# A nanobody against a Nocardiaceae single-stranded DNA-binding protein

The surface this nanobody covers on its target, a single-stranded DNA-binding protein from Nocardiaceae, has three parts: a flexible-looking N-terminal stretch, a short helix with the turn that follows it, and a group of strands bearing both hydrophobic and acidic side chains. Nothing here is measured in a laboratory: the structures are predicted, and each effect is judged from the modelled interface.

Target sequence: MAEAPDPDRENPAAYEVLSERDFALLVKDPDSAVGRKIVLFGVVTQFDAATGTRQFRADTGPIQLESAYAYNQNTAVEARDAALVADVVEDDVVKMYVEVGGSVSYDTQIGGRTTVPGVIVNMIEIVD

Starting nanobody: QVQLQESGGGLVQPGGSLRLSCAASGSTISYYALGWYRQPPGKQREWVATINAGGGANYADSVKGRFAISRDNAKNTVYLQMNDLKPEDTAVYYCNARRFFKESWGQGTQVTVSS

Predicted complex (target, then binder):
Amino acid sequence: MAEAPDPDRENPAAYEVLSERDFALLVKDPDSAVGRKIVLFGVVTQFDAATGTRQFRADTGPIQLESAYAYNQNTAVEARDAALVADVVEDDVVKMYVEVGGSVSYDTQIGGRTTVPGVIVNMIEIVD
Amino acid sequence: QVQLQESGGGLVQPGGSLRLSCAASGSTISYYALGWYRQPPGKQREWVATINAGGGANYADSVKGRFAISRDNAKNTVYLQMNDLKPEDTAVYYCNARRFFKESWGQGTQVTVSS
Repeated sequence: MAEAPDPDRENPAAYEVLSERDFALLVKDPDSAVGRKIVLFGVVTQFDAATGTRQFRADTGPIQLESAYAYNQNTAVEARDAALVADVVEDDVVKMYVEVGGSVSYDTQIGGRTTVPGVIVNMIEIVD
Repeated sequence: QVQLQESGGGLVQPGGSLRLSCAASGSTISYYALGWYRQPPGKQREWVATINAGGGANYADSVKGRFAISRDNAKNTVYLQMNDLKPEDTAVYYCNARRFFKESWGQGTQVTVSS
């Protein structure tokens, strides 16, 4: 089945920059935001064999922060294409153009489940 | 496992109106992004409109102001109201439901705009 065409996928202007308040509301119920295109900033917290070749974890926020340690929203990220994230590694600071996919749950190493917002990244930049 | 079935297509004169419906089954559409796409004769499938789970709608430039997408989660149905139809709107119209990388397509409904 052919993937649905999306002429705005690689159009940065189609991605909404959220306020801190709007981002907080979105992350309370990511399922109600499925399909929204937004800008996220963050730091990659895990990108290894356990996450996969195009899936990683990041701490994110809606605006760029001076310290990577200030990002505090645990977010499950999947790249639309592995090539987009081929140069991305743990501890990279990134700007991402994402589509909200909904809530994602996974088991933690300490014996519980975590539920976080999940996003598909369509464009990504490593930020120095 | 969302299954989608379109209806409401047909033959209409230029300037006329049609309302397409897309009934979903197998799962609720409440947490899906929904869309309408079309394939004109001899062309690739192209985007028409999308509506996110929260109700925000976006439209291709060629249909803005003439088409309106809506969703009714209680009826598990998405609609496309098409007004001021033009010959270039002639196409098979497809409904789509998407969540992350999971997509479902309907079989399509023919819309023909001809005098």

Residues are numbered sequentially along each chain, without an antibody numbering scheme. At the start, the binder's framework meets the N-terminal stretch, CDR1 and CDR2 lie against target residues D31 to R36, and CDR3 reaches the strands. Every replacement is in the binder, and each trial is compared with the best design so far.

## CDR3 and the strands

The first trial, R98Y+F100I in CDR3, gives a predicted gain. Binder R98 forms a salt bridge with target E99, whereas tyrosine hydrogen bonds to E99 and rests against both it and target I120. Isoleucine at 100 keeps phenylalanine's contacts with target G101, V104 and G118, trades G102 and I120 for A76, E78 and V119, and adds a backbone hydrogen bond with G101.

The whole pose also shifts. Binder R45 and W47 form backbone hydrogen bonds with target A4, while binder Y37 leaves the N-terminal stretch and binder A33 leaves target V34. The new side chains plausibly suit the partly hydrophobic strands, but neither can take the credit alone. Both are carried forward.

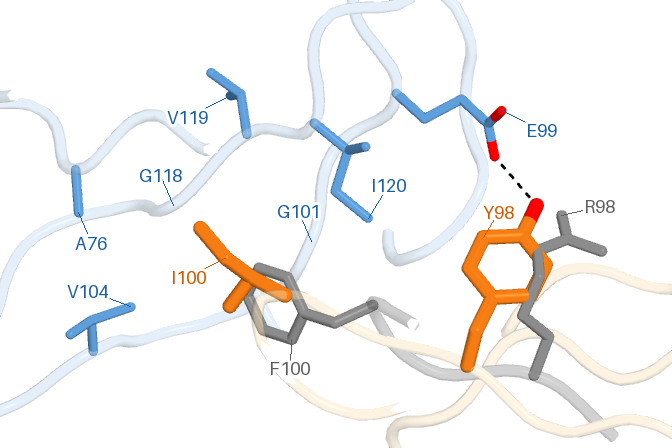
R98Y+F100I near target E99, G101, V104 and I120, with old side chains in gray, new ones in orange and target residues in blue. These views use one predicted model apiece and draw its polar contacts as dashes; the text follows the consensus of the predictions, so the two can differ.

Trial 2, R99Y, brings a large predicted loss. This CDR3 arginine makes a salt bridge with target D31 and a hydrogen bond to the backbone of target S103. With tyrosine, the complex cannot be modelled reliably. A neutral ring probably cannot stand in for the long, charged side chain that links helix and strand.

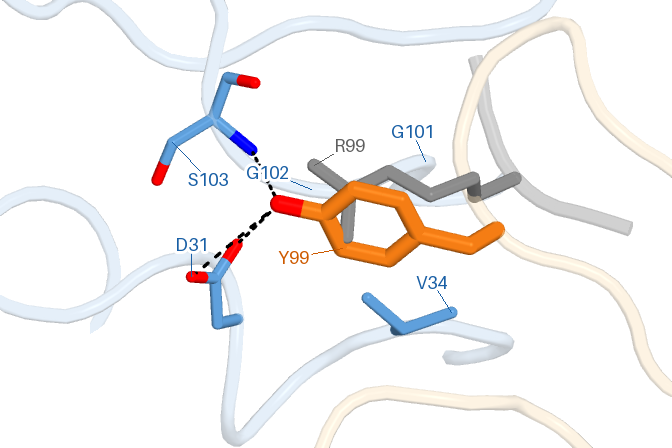
R99Y with target D31, G102 and S103.

Trial 3 tests R99Y+F101N, and the predicted loss is again large. Besides removing the arginine, it replaces binder F101, which lies against target Q55, E78 and V104 and hydrogen bonds to E78 through its backbone. No trustworthy pose emerges. Since R99Y does as much by itself, the asparagine's effect is unknown.

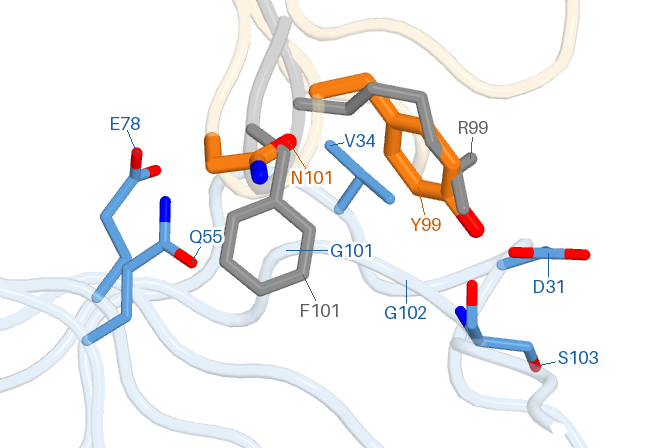
R99Y+F101N laid onto the earlier pose, near target D31, Q55, E78 and S103.

## The CDR2 contact and the CDR3 aromatics

In trial 4, A53I in CDR2 produces a large predicted loss. The alanine sits against target S32 and V34 and shares a backbone hydrogen bond with V34. The isoleucine variant has no dependable placement, suggesting that a branched side chain lacks room where the backbones approach so closely.

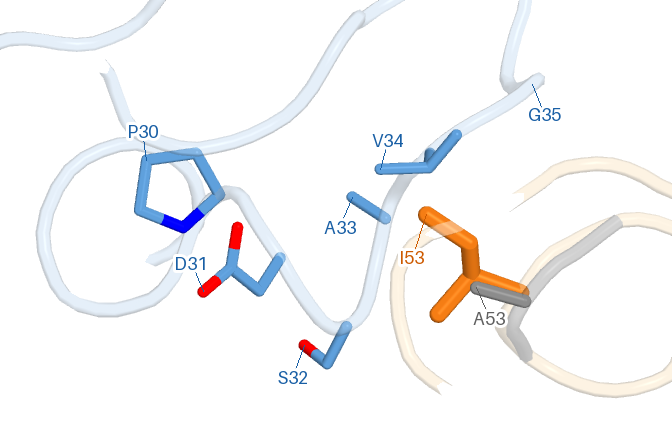
A53I laid onto the earlier pose, beside target S32, A33 and V34.

Y98F+F101Q, trial 5, yields a predicted loss. Without its hydroxyl, binder residue 98 retains target I120 but loses its hydrogen bond and packing with target E99. Glutamine at 101 only grazes target E78 and V104, where phenylalanine fits snugly. Elsewhere, binder I100 picks up target I120 and binder W47 loses target P5. Either replacement could be responsible.

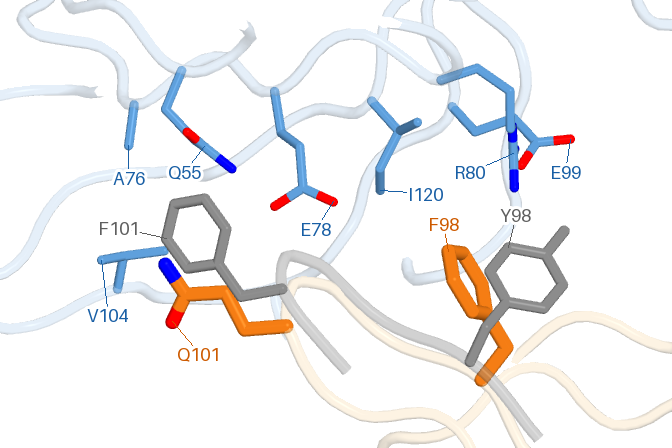
Y98F+F101Q among target E78, E99, V104 and I120.

Trial 6, F101H, leaves the prediction essentially unchanged. Histidine keeps the contacts with target Q55 and E78 and hydrogen bonds to E78, but gives up V104. Binder I100 gains target I120, while binder R45 loses target M1 and E3. A flat, polar ring appears to be an adequate substitute, though with no advantage, so F101 stays.

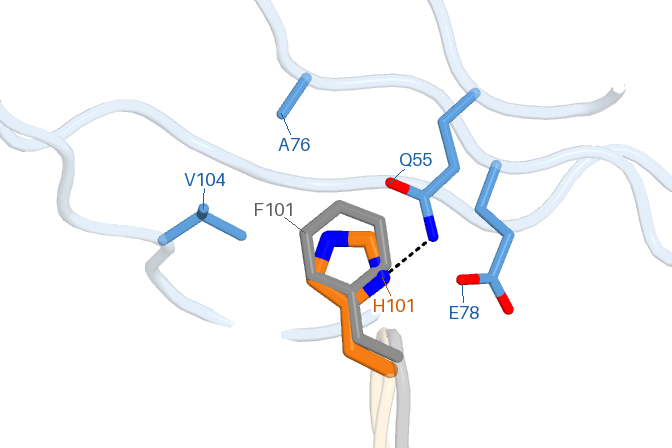
F101H with target Q55, E78 and V104.

## CDR2 along the helix and turn

A predicted gain follows from G54D in trial 7. Glycine at this CDR2 position only brushes target S32, whereas aspartate forms a backbone hydrogen bond with it, restoring a bond seen in the starting design. Binder R45 loses its contact with target E3. Because the new bond uses the main chain, the aspartate may help by limiting the loop's flexibility. D54 is carried forward.

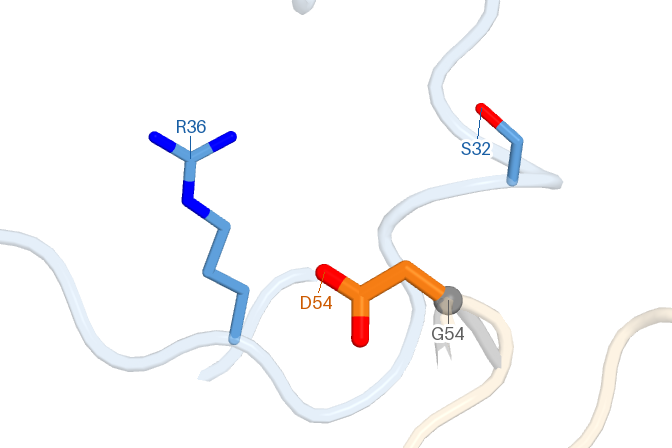
G54D near target S32 and R36.

Trial 8, N52K, results in a large predicted loss. This CDR2 asparagine rests on target G35, and with lysine the pose becomes uncertain. The longer side chain may crowd the turn, or its positive charge may sit poorly near target R36 and K37.

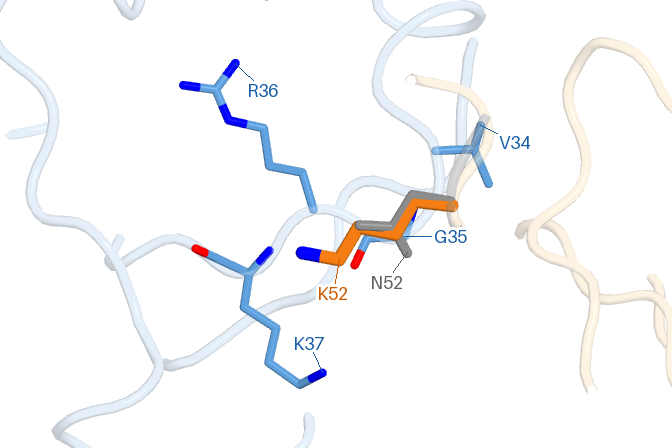
N52K laid onto the earlier pose, near target G35, R36 and K37.

## CDR3 around the target's glutamates

With F101I in trial 9, the predicted loss is large. The phenylalanine's contacts with target Q55, E78 and V104 give way to a complex that cannot be placed with confidence. Since histidine is tolerated, a flat ring seems to matter more here than hydrophobicity.

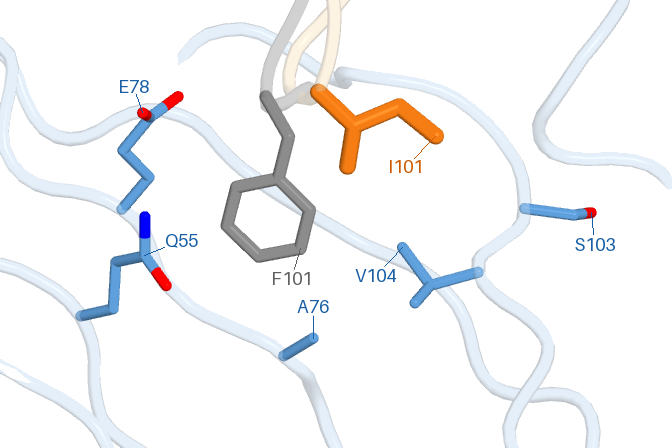
F101I laid onto the earlier pose, near target Q55, E78 and V104.

Trial 10 makes the replacement Y98N and incurs a large predicted loss. Tyrosine's hydrogen bond to target E99 and its packing on E99 and I120 dwindle to glancing contacts with target V34, R80, E99 and I120. Binder Q44 and W47 also lose target E3 and P5, respectively. Asparagine can form hydrogen bonds, but is probably too short to do the tyrosine's job.

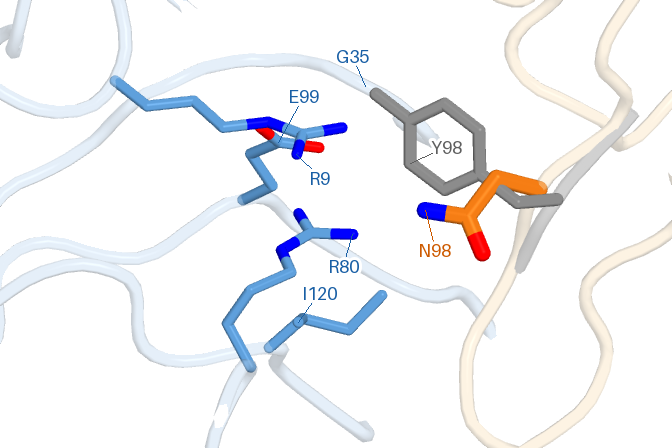
Y98N with target R80, E99 and I120.

I100E+F101D, in trial 11, also gives a large predicted loss. It replaces the isoleucine and phenylalanine that cover target V104 and its neighbours, and no credible pose remains. Lost hydrophobic packing and repulsion from target E78 are both likely causes, although the two replacements cannot be separated.

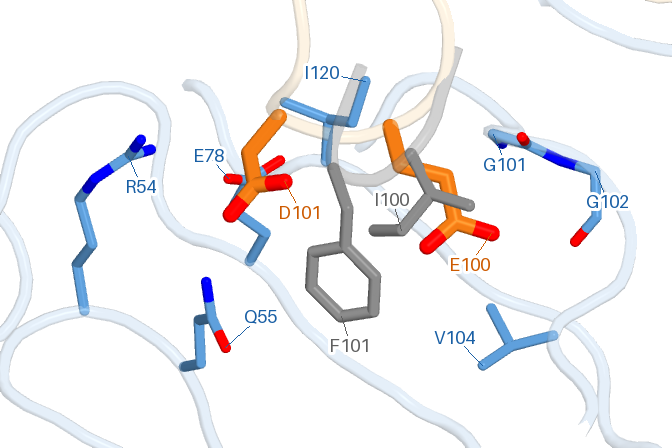
I100E+F101D laid onto the earlier pose, near target E78, G101 and V104.

Trial 12 tries F101V, with a large predicted loss. Valine has less surface than phenylalanine to offer target Q55, E78 and V104, and the model settles on no reliable arrangement. As with isoleucine, a side chain that branches close to the backbone seems a poor substitute for a ring.

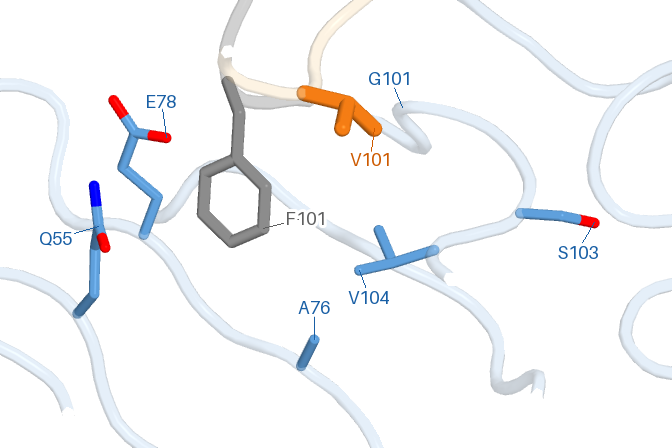
F101V with target Q55, E78 and V104.

## CDR1 and CDR2 around target V34

In trial 13, the CDR1 replacement A33L causes a large predicted loss. Binder A33 is by now back against target V34, and leucine meets G35 instead. Binder Y98 loses its hydrogen bond and packing with target E99 and contacts target R80. The extra bulk thus appears to disturb a neighbouring CDR3 interaction.

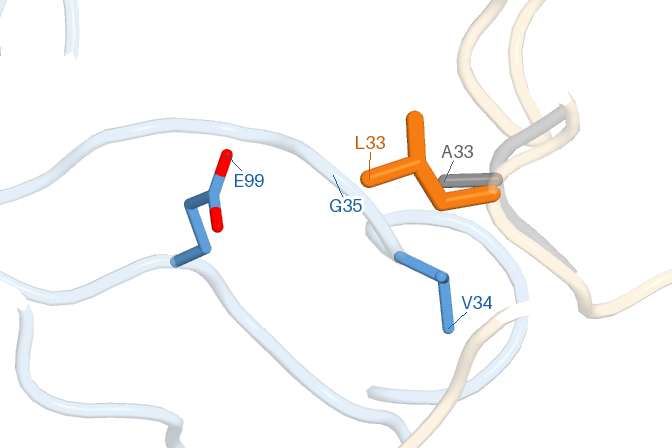
A33L near target V34, G35 and E99.

A53Y in trial 14 leads to a large predicted loss. A bulky ring replaces the methyl group tucked against target S32 and V34, and the pose is left unresolved. Crowding is again the likely reason.

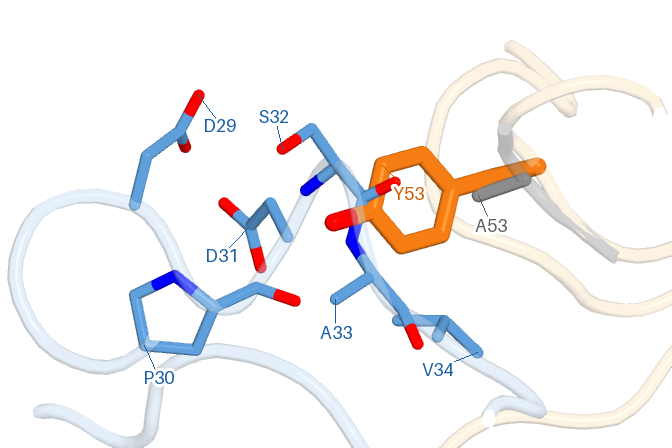
A53Y laid onto the earlier pose, beside target D31, S32 and V34.

Trial 15, Y31G in CDR1, delivers a predicted gain. The tyrosine leans on target D31, while glycine makes only faint contact with target D31 and V34. The contacts do not explain the improvement, though removing the ring might let the loop settle more easily. Binder G31 is carried forward.

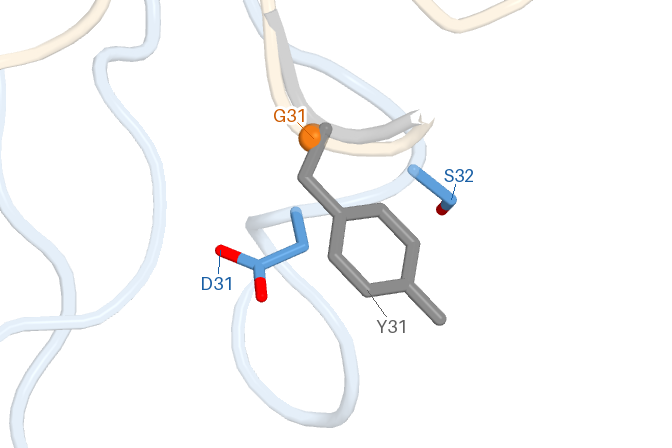
Y31G near target D31 and S32.

For A53D in trial 16, the prediction is a large loss. Aspartate replaces the alanine against target S32 and V34, and no convincing pose is found. Its charge may be unwelcome near target D31, but limited space is the simplest explanation for isoleucine, tyrosine and aspartate together.

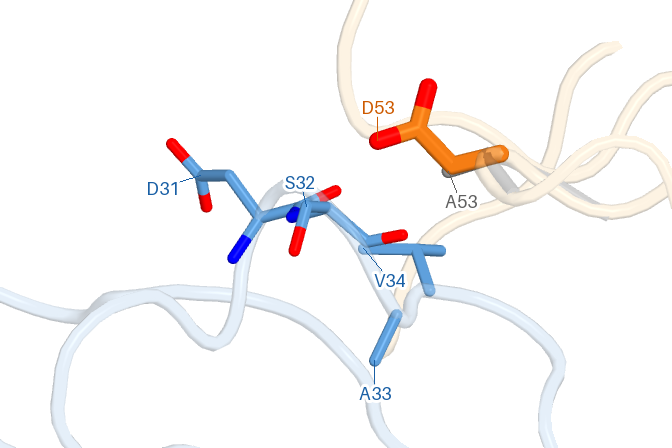
A53D laid onto the earlier pose, beside target D31, S32 and V34.

## What this target wants

The best design overall, from trial 15, carries Y31G+G54D+R98Y+F100I. It shows a large predicted gain over the start, and its interface is modelled with confidence.

Final nanobody: QVQLQESGGGLVQPGGSLRLSCAASGSTISGYALGWYRQPPGKQREWVATINADGGANYADSVKGRFAISRDNAKNTVYLQMNDLKPEDTAVYYCNAYRIFKESWGQGTQVTVSS

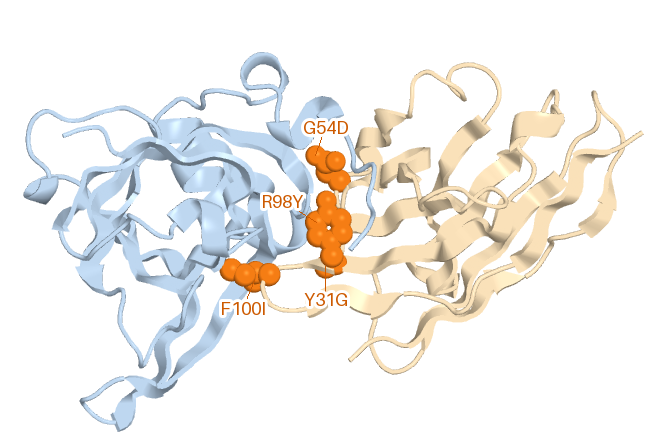
The final complex, with the target in pale blue, the binder in pale orange and side chains that differ from the start as orange spheres.

On the strands, the predictions favor binder Y98, whose ring reaches target I120 while its hydroxyl bonds to target E99. They favor a hydrophobic residue at binder 100 against target V104, G118 and V119, although isoleucine's benefit is seen only together with Y98. Binder 101 calls for a flat ring, phenylalanine or histidine, against target Q55 and E78. Binder R99 ties this region to the helix through target D31.

Along the helix and turn, the predictions favor compact binder residues: glycine at 31, alanine at 33 and 53, asparagine at 52 and aspartate at 54, with backbone hydrogen bonds to target S32 and V34. Framework residues Q44, R45 and W47 hold the N-terminal stretch, but are never varied.

The changes to avoid, according to the predictions, are added bulk at binder 33, 52 or 53, loss of the arginine at 99, a short side chain at 98, branched aliphatic residues at 101, and a pair of acids at 100 and 101 beside target E78.